Student: The target is putative enoyl-CoA hydratase 1 from Actinomycetota: MTTTTTMAELDGLIGTELGTSDWYEVTQDHVNLFADATGDHQWIHVDVERATKESPFGGPIAHGYLTLSLLVPLLGQVIAVSDTVMGVNYGLNKVRFPSPVPVGSRVRLTATLAKVEEVAGGKQLTFSCVVERDGGDKPVCIAEPVYRYYGG

The starting design is a 74-residue minibinder: GKPPTVREAILLTKEYQKIIRSPDLSEEDRQLVRKVYLDKMFAGYDYYSDDPNVLDFEDVVFLLTNADKLSAAV

Modelled complex:
């Protein structure tokens, strides 16, 4: 479900749930690529045999920061601001990783618009994002990404 | 329960690794060992808390991947 809105309408959406993304499957190939890109080849992510035997999570799991990085494409499925010239991934206020993402799991993001602030030439939006796992009872990531939108 | 201290978390992780690597461990016992470990590590866990003493899964991952290199005296 995608909320399509404009810069002028954003203030009216503060505190509302904007929608939920499609499910995204986290595969061993994704995890291995992320390990290669970052240099984080810890056994719990990439050594399937050892993780299956020794991990308390029962198998390989995604890097927490891989899950965080998914906010970009998944939040893009949830909200579109149609009259911007430029949008900037400005930062994050908080990030927590309450539970792991086992390889093979599906995840999706639900976003609430938490805050809108005026900045020079635009608006700063703070989202409250919860990433859940299919079949899980706790979030795999909780985050407050901050975006700035300019123009309109 | 209360969250473990850093020293307690290191010791719990070292003991877990010793047990889970045992050649005589049945699958039923393996599952029990995993459950007991995670219940102790996440005791009192509140993922909305700003309390720096509360462990999340990334802290557990760090301990599991570095426990052989860490001293409980640290």

Where do they meet?

Tutor: Binder helices 1 and 2 meet the target's T52 to F57 stretch. A binder loop runs past target K94, R96 and P98, while helix 3 reaches target W43, I44 and F97. All structures and outcomes here are predictions, with no affinity measurements behind them.

Student: Taking the start as our reference, what does Q17M/Y47P do?

Tutor: It is predicted to boost binding and becomes the reference. On helix 1, Q17 has no steady contact, whereas M17 lies against target W43 and E54. In the loop, proline keeps target P98 but gives up P139 and I142. Methionine's new packing may help, though neither change is tested alone.

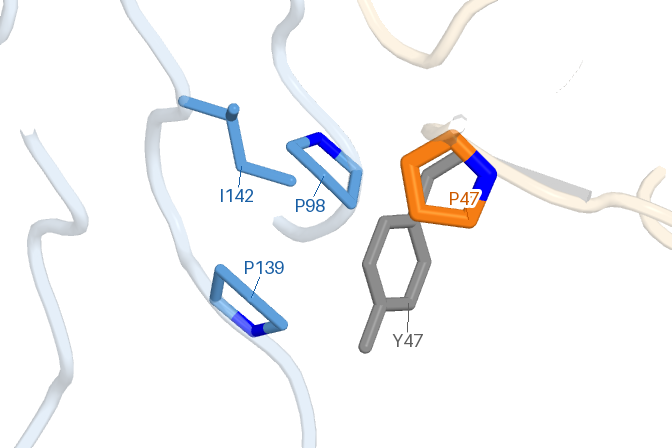
Y47P beside target P98, P139 and I142, with the old side chain gray, the new one orange and target residues blue. Dashes in these pictures mark polar contacts in a single prediction; the text goes by what most predictions agree on, which may be fewer bonds.

Student: And R34L, on helix 2?

Tutor: That is predicted to diminish binding, so R34 stays. Leucine still touches target P56 but cannot make arginine's hydrogen bonds to the backbone of target T52, K53 and S55, which probably explains the cost.

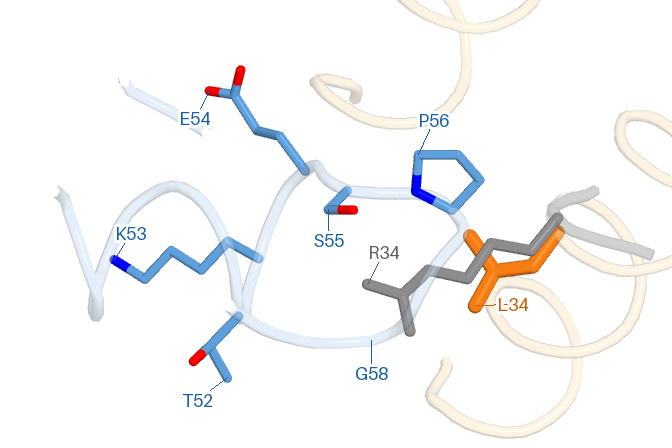
R34L beside target T52 through P56.

Student: What about R21N, on helix 1?

Tutor: Predicted binding hardly moves, and the reference stands. Asparagine rests against target E54 without arginine's salt bridge, but also removes a positive charge near target R50. Those effects may cancel.

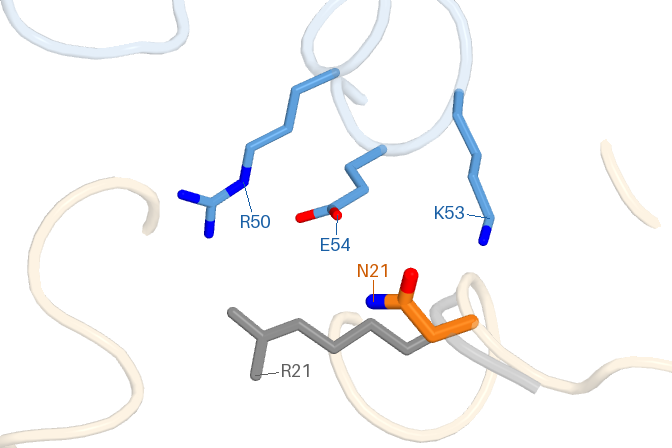
R21N with target R50, K53 and E54.

Student: Does E27D matter?

Tutor: It leaves expected binding about the same and is not kept. Neither acid makes steady target contact from this helix 2 position.

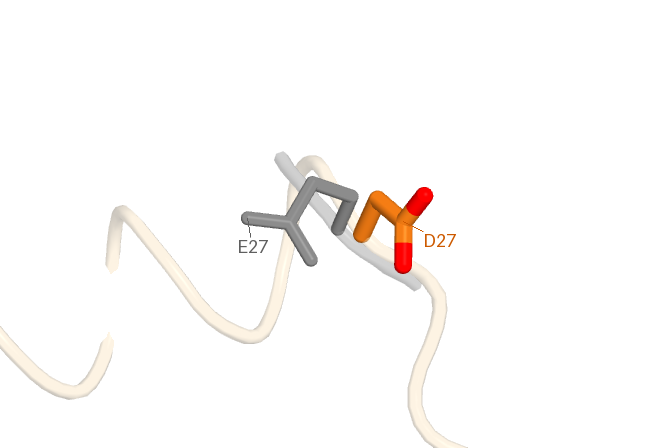
E27D, with no target residue close enough to draw.

Student: How does Y16N/Y48K/T65S fare?

Tutor: It is predicted to diminish binding sharply and is set aside. In the reference, Y16 contacts target E54 and P56, Y48 meets target I142, and T65 covers target Q42 to I44. The variant cannot be placed reliably, so its contacts offer no explanation.

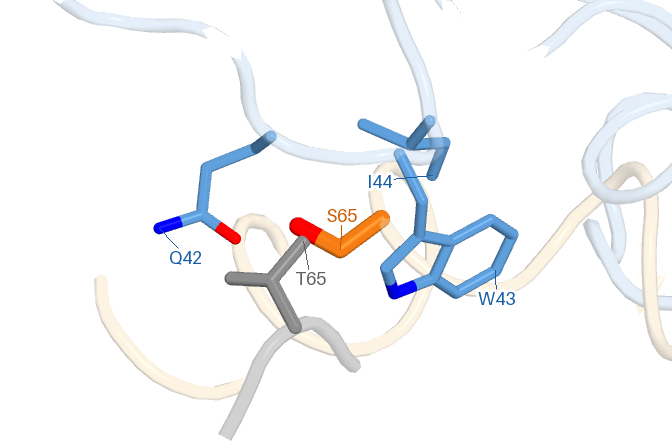
T65S near target Q42, W43 and I44, with the variant laid onto the reference pose.

Student: What of F57N, on binder helix 3?

Tutor: A boost in binding is predicted, making this the reference. Asparagine keeps the backbone hydrogen bond to target F97 and contact with target S99 and P100, while shedding packing against target F57, I61 and F97. Lost contacts don't explain a gain; perhaps the ring is too bulky here.

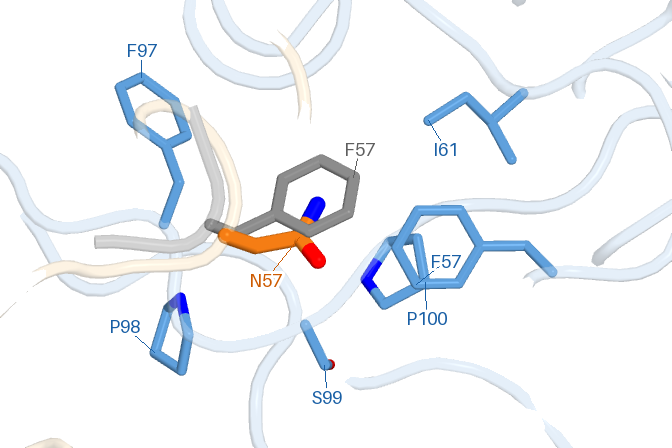
Binder F57N among target F57, I61, F97, S99 and P100.

Student: And Y48V/S49Q, in the loop?

Tutor: The pair is predicted to diminish binding and is dropped. Y48 leans on target I142 and S49 grazes target R96, but neither replacement holds a contact. Binder E58 also loses its hydrogen bond to target G64, so the cost may be spread out.

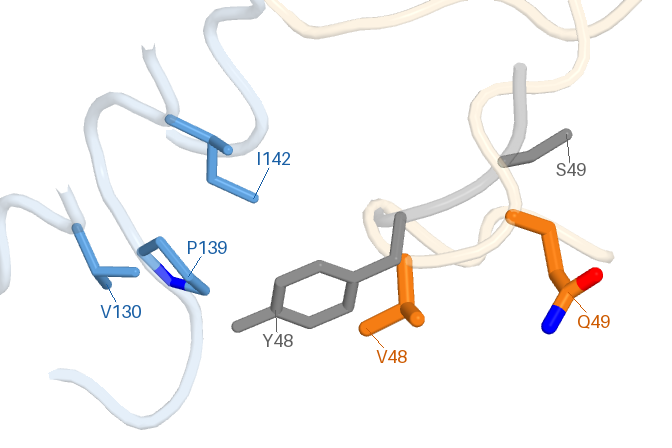
Y48V/S49Q near target V130, P139 and I142.

Student: What happens with Y16T/R34F/D56N?

Tutor: Predicted binding is greatly diminished, so the reference holds. Threonine loses target E54 and P56, phenylalanine replaces arginine's hydrogen bonds with packing, and asparagine lacks the loop aspartate's bond to target F97. All three give up bonds to the target backbone, a plausible shared cause.

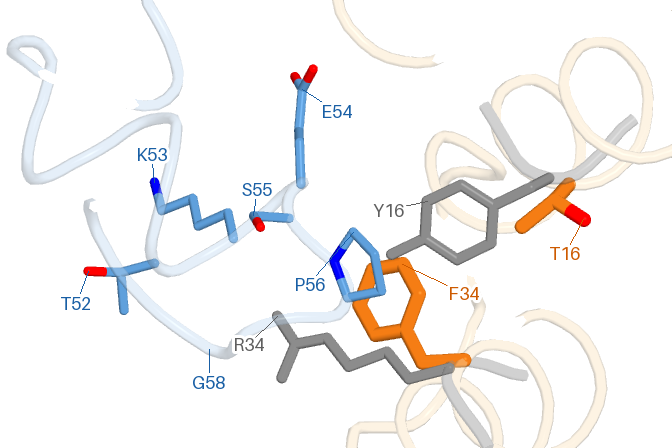
R34F and Y16T around target T52 through P56.

Student: How about R21Y/L64F?

Tutor: This variant is predicted to diminish binding steeply and is discarded. Tyrosine trades the salt bridge to target E54 for a hydrogen bond. On helix 3, F64 spreads beyond target P56 onto W43, E54 and S55, while binder M17 and I20 lose their contacts. The ring may crowd them out.

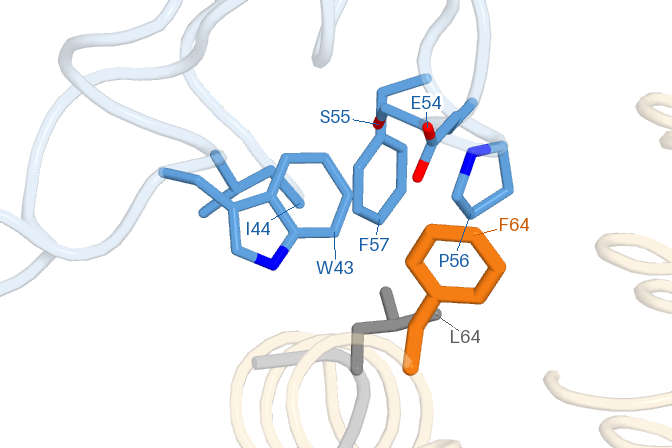
L64F beside target W43, E54, S55 and P56.

Student: And I20V/V61I?

Tutor: Binding is predicted to hold level, and neither is kept. V20 still meets target E54. Binder I61 sits more firmly against target I61 than valine does, but binder D56 and N57 lose their bonds to target F97, possibly offsetting that.

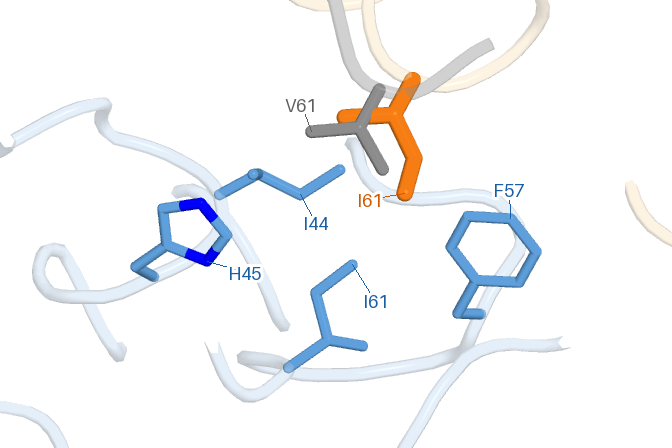
V61I near target I44, H45, F57 and I61.

Student: What does V6L do?

Tutor: Little to predicted binding, so the reference stays. Neither side chain at this helix 1 position steadily touches the target.

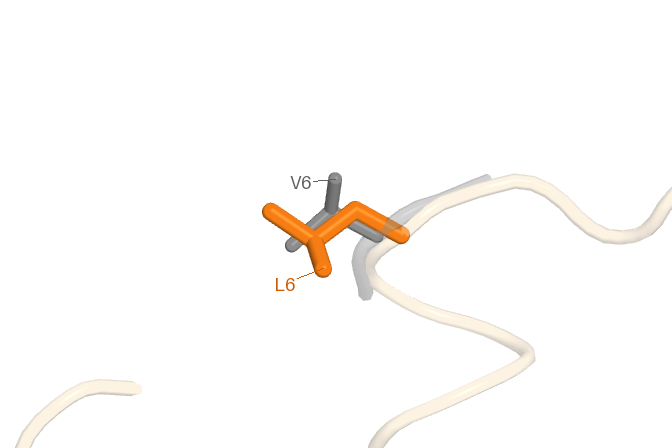
V6L, with no target residue within drawing range.

Student: And R21M/D56H/L64Y?

Tutor: Together they are predicted to diminish binding heavily and are not retained. Methionine forfeits the salt bridge to target E54, and histidine the bond to target F97. Tyrosine reaches target W43 and E54 as binder M17 loses both, again suggesting competition for space.

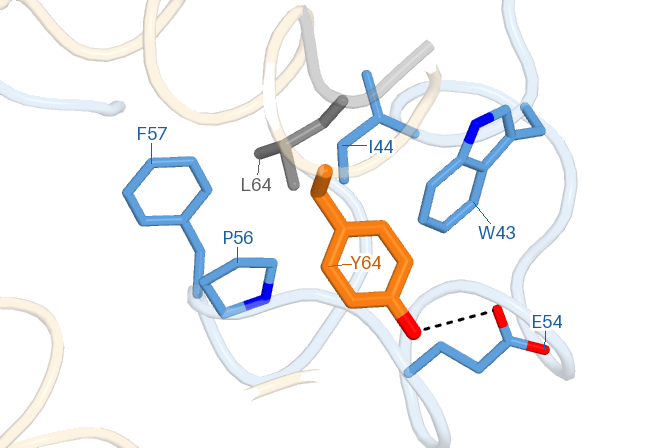
L64Y beside target W43, E54 and P56.

Student: What about Y45L, in the loop?

Tutor: No real shift in binding is predicted, and the reference is unchanged. Leucine covers target P98 as tyrosine does, so the ring seems dispensable.

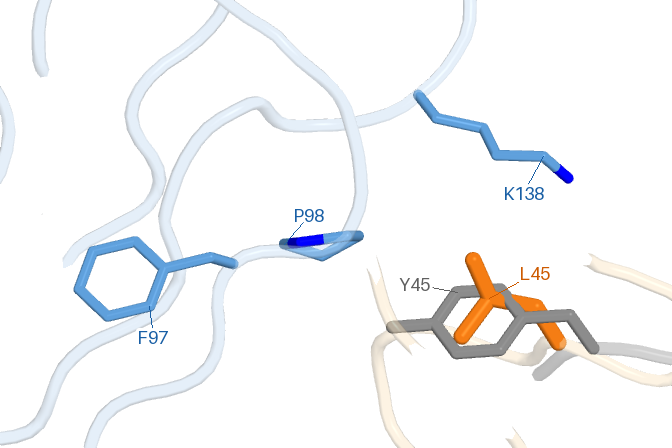
Y45L with target F97, P98 and K138.

Student: How does Y16F/L38I/S49D compare?

Tutor: It roughly matches the reference in predicted binding and is not adopted. F16 loses the hydrogen bond to target E54 but keeps P56, I38 retains target P56 and F57, and D49 only brushes target R96, like serine. At position 16, the ring may matter more than the hydroxyl.

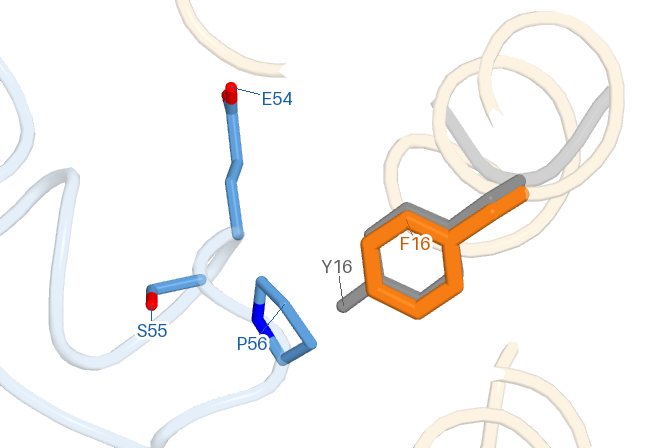
Y16F beside target E54, S55 and P56.

Student: And L64F alone?

Tutor: Modelled binding stays about even, so leucine remains. The ring adds target W43, I44, S55 and F57, while binder M17 loses target W43 but keeps E54. The earlier drop with R21Y/L64F therefore probably involves R21Y or the combination.

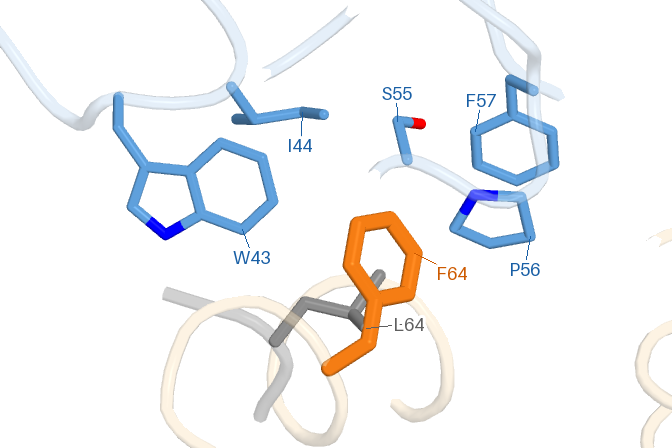
L64F among target W43, I44, S55, P56 and F57.

Student: What comes of V6L/Y45A/N57V?

Tutor: This variant is predicted to boost binding and takes over as the reference. L6 has no steady contact, and A45 lets go of target P98. V57 keeps asparagine's contacts and adds packing against target F57 and F97, while binder V60 and V61 settle against target F57 and I44, respectively. A compact hydrophobic residue may suit this spot, though N57V is not isolated.

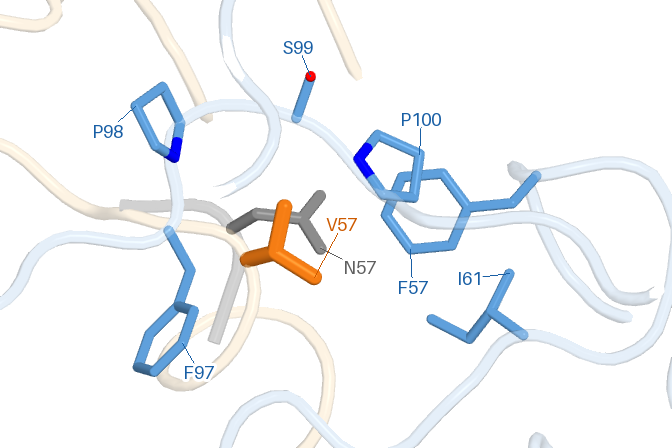
N57V among target F57, F97, S99 and P100.

Student: And R21D/D50I/V61M?

Tutor: It is predicted to diminish binding severely and is left behind. Aspartate puts a negative charge beside target E54, and isoleucine replaces the salt bridge to target K94 with packing. Methionine extends from target I44 to H45 and I61, apparently too little to compensate for the lost charge pairs.

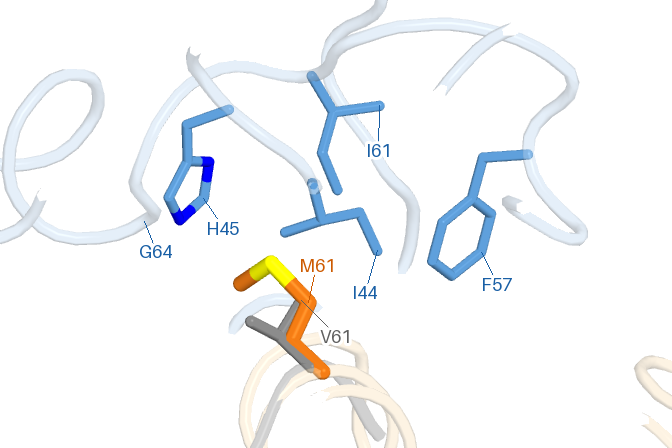
V61M near target I44, H45 and I61.

Student: What about L64I?

Tutor: Expected binding is much the same, and L64 stays. Isoleucine keeps target P56 and picks up W43 just as binder M17 loses it, which looks like an even trade.

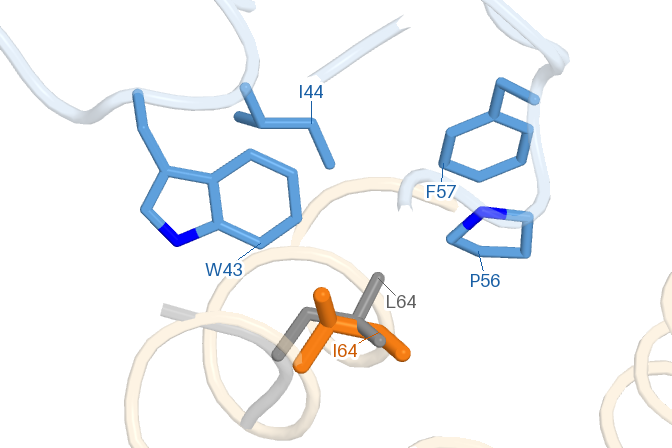
L64I beside target W43, I44, P56 and F57.

Student: Which design comes out best overall?

Tutor: The one carrying V6L/Q17M/Y45A/Y47P/F57V, predicted to bind far better than the start, with a confidently modelled interface: GKPPTLREAILLTKEYMKIIRSPDLSEEDRQLVRKVYLDKMFAGADPYSDDPNVLDVEDVVFLLTNADKLSAAV

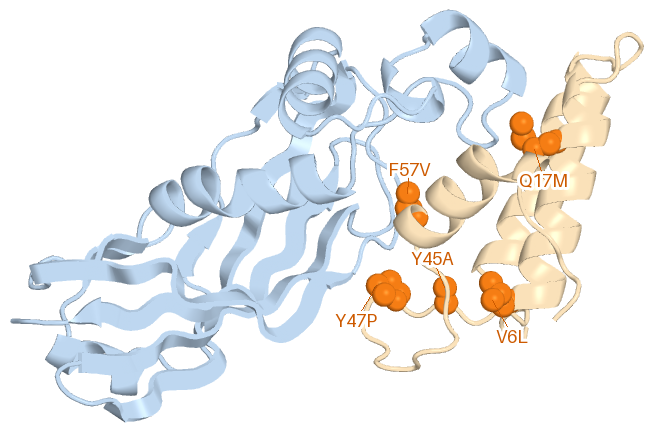
The final complex, with the target pale blue, the binder pale orange and side chains that differ from the start as orange spheres.

Student: So what does this target want from a binder?

Tutor: Around target T52 to F57, the predictions favor arginine at binder position 34 to hydrogen-bond the backbone, with an aromatic ring at 16 and aliphatic residues at 38 and 64 surrounding target P56. At binder 57, they prefer something smaller than phenylalanine, with the backbone bonded to target F97.

Combined changes lend more tentative support to binder M17 against target W43, Y48 against target I142, D50 paired with target K94, and D56 bonded to target F97. Binder positions 6, 27 and 45 appear tolerant. The predictions argue against stripping away R34's hydrogen bonds and, less directly, against putting an acid at 21 beside target E54 or pairing an aromatic residue at 64 with the loss of R21.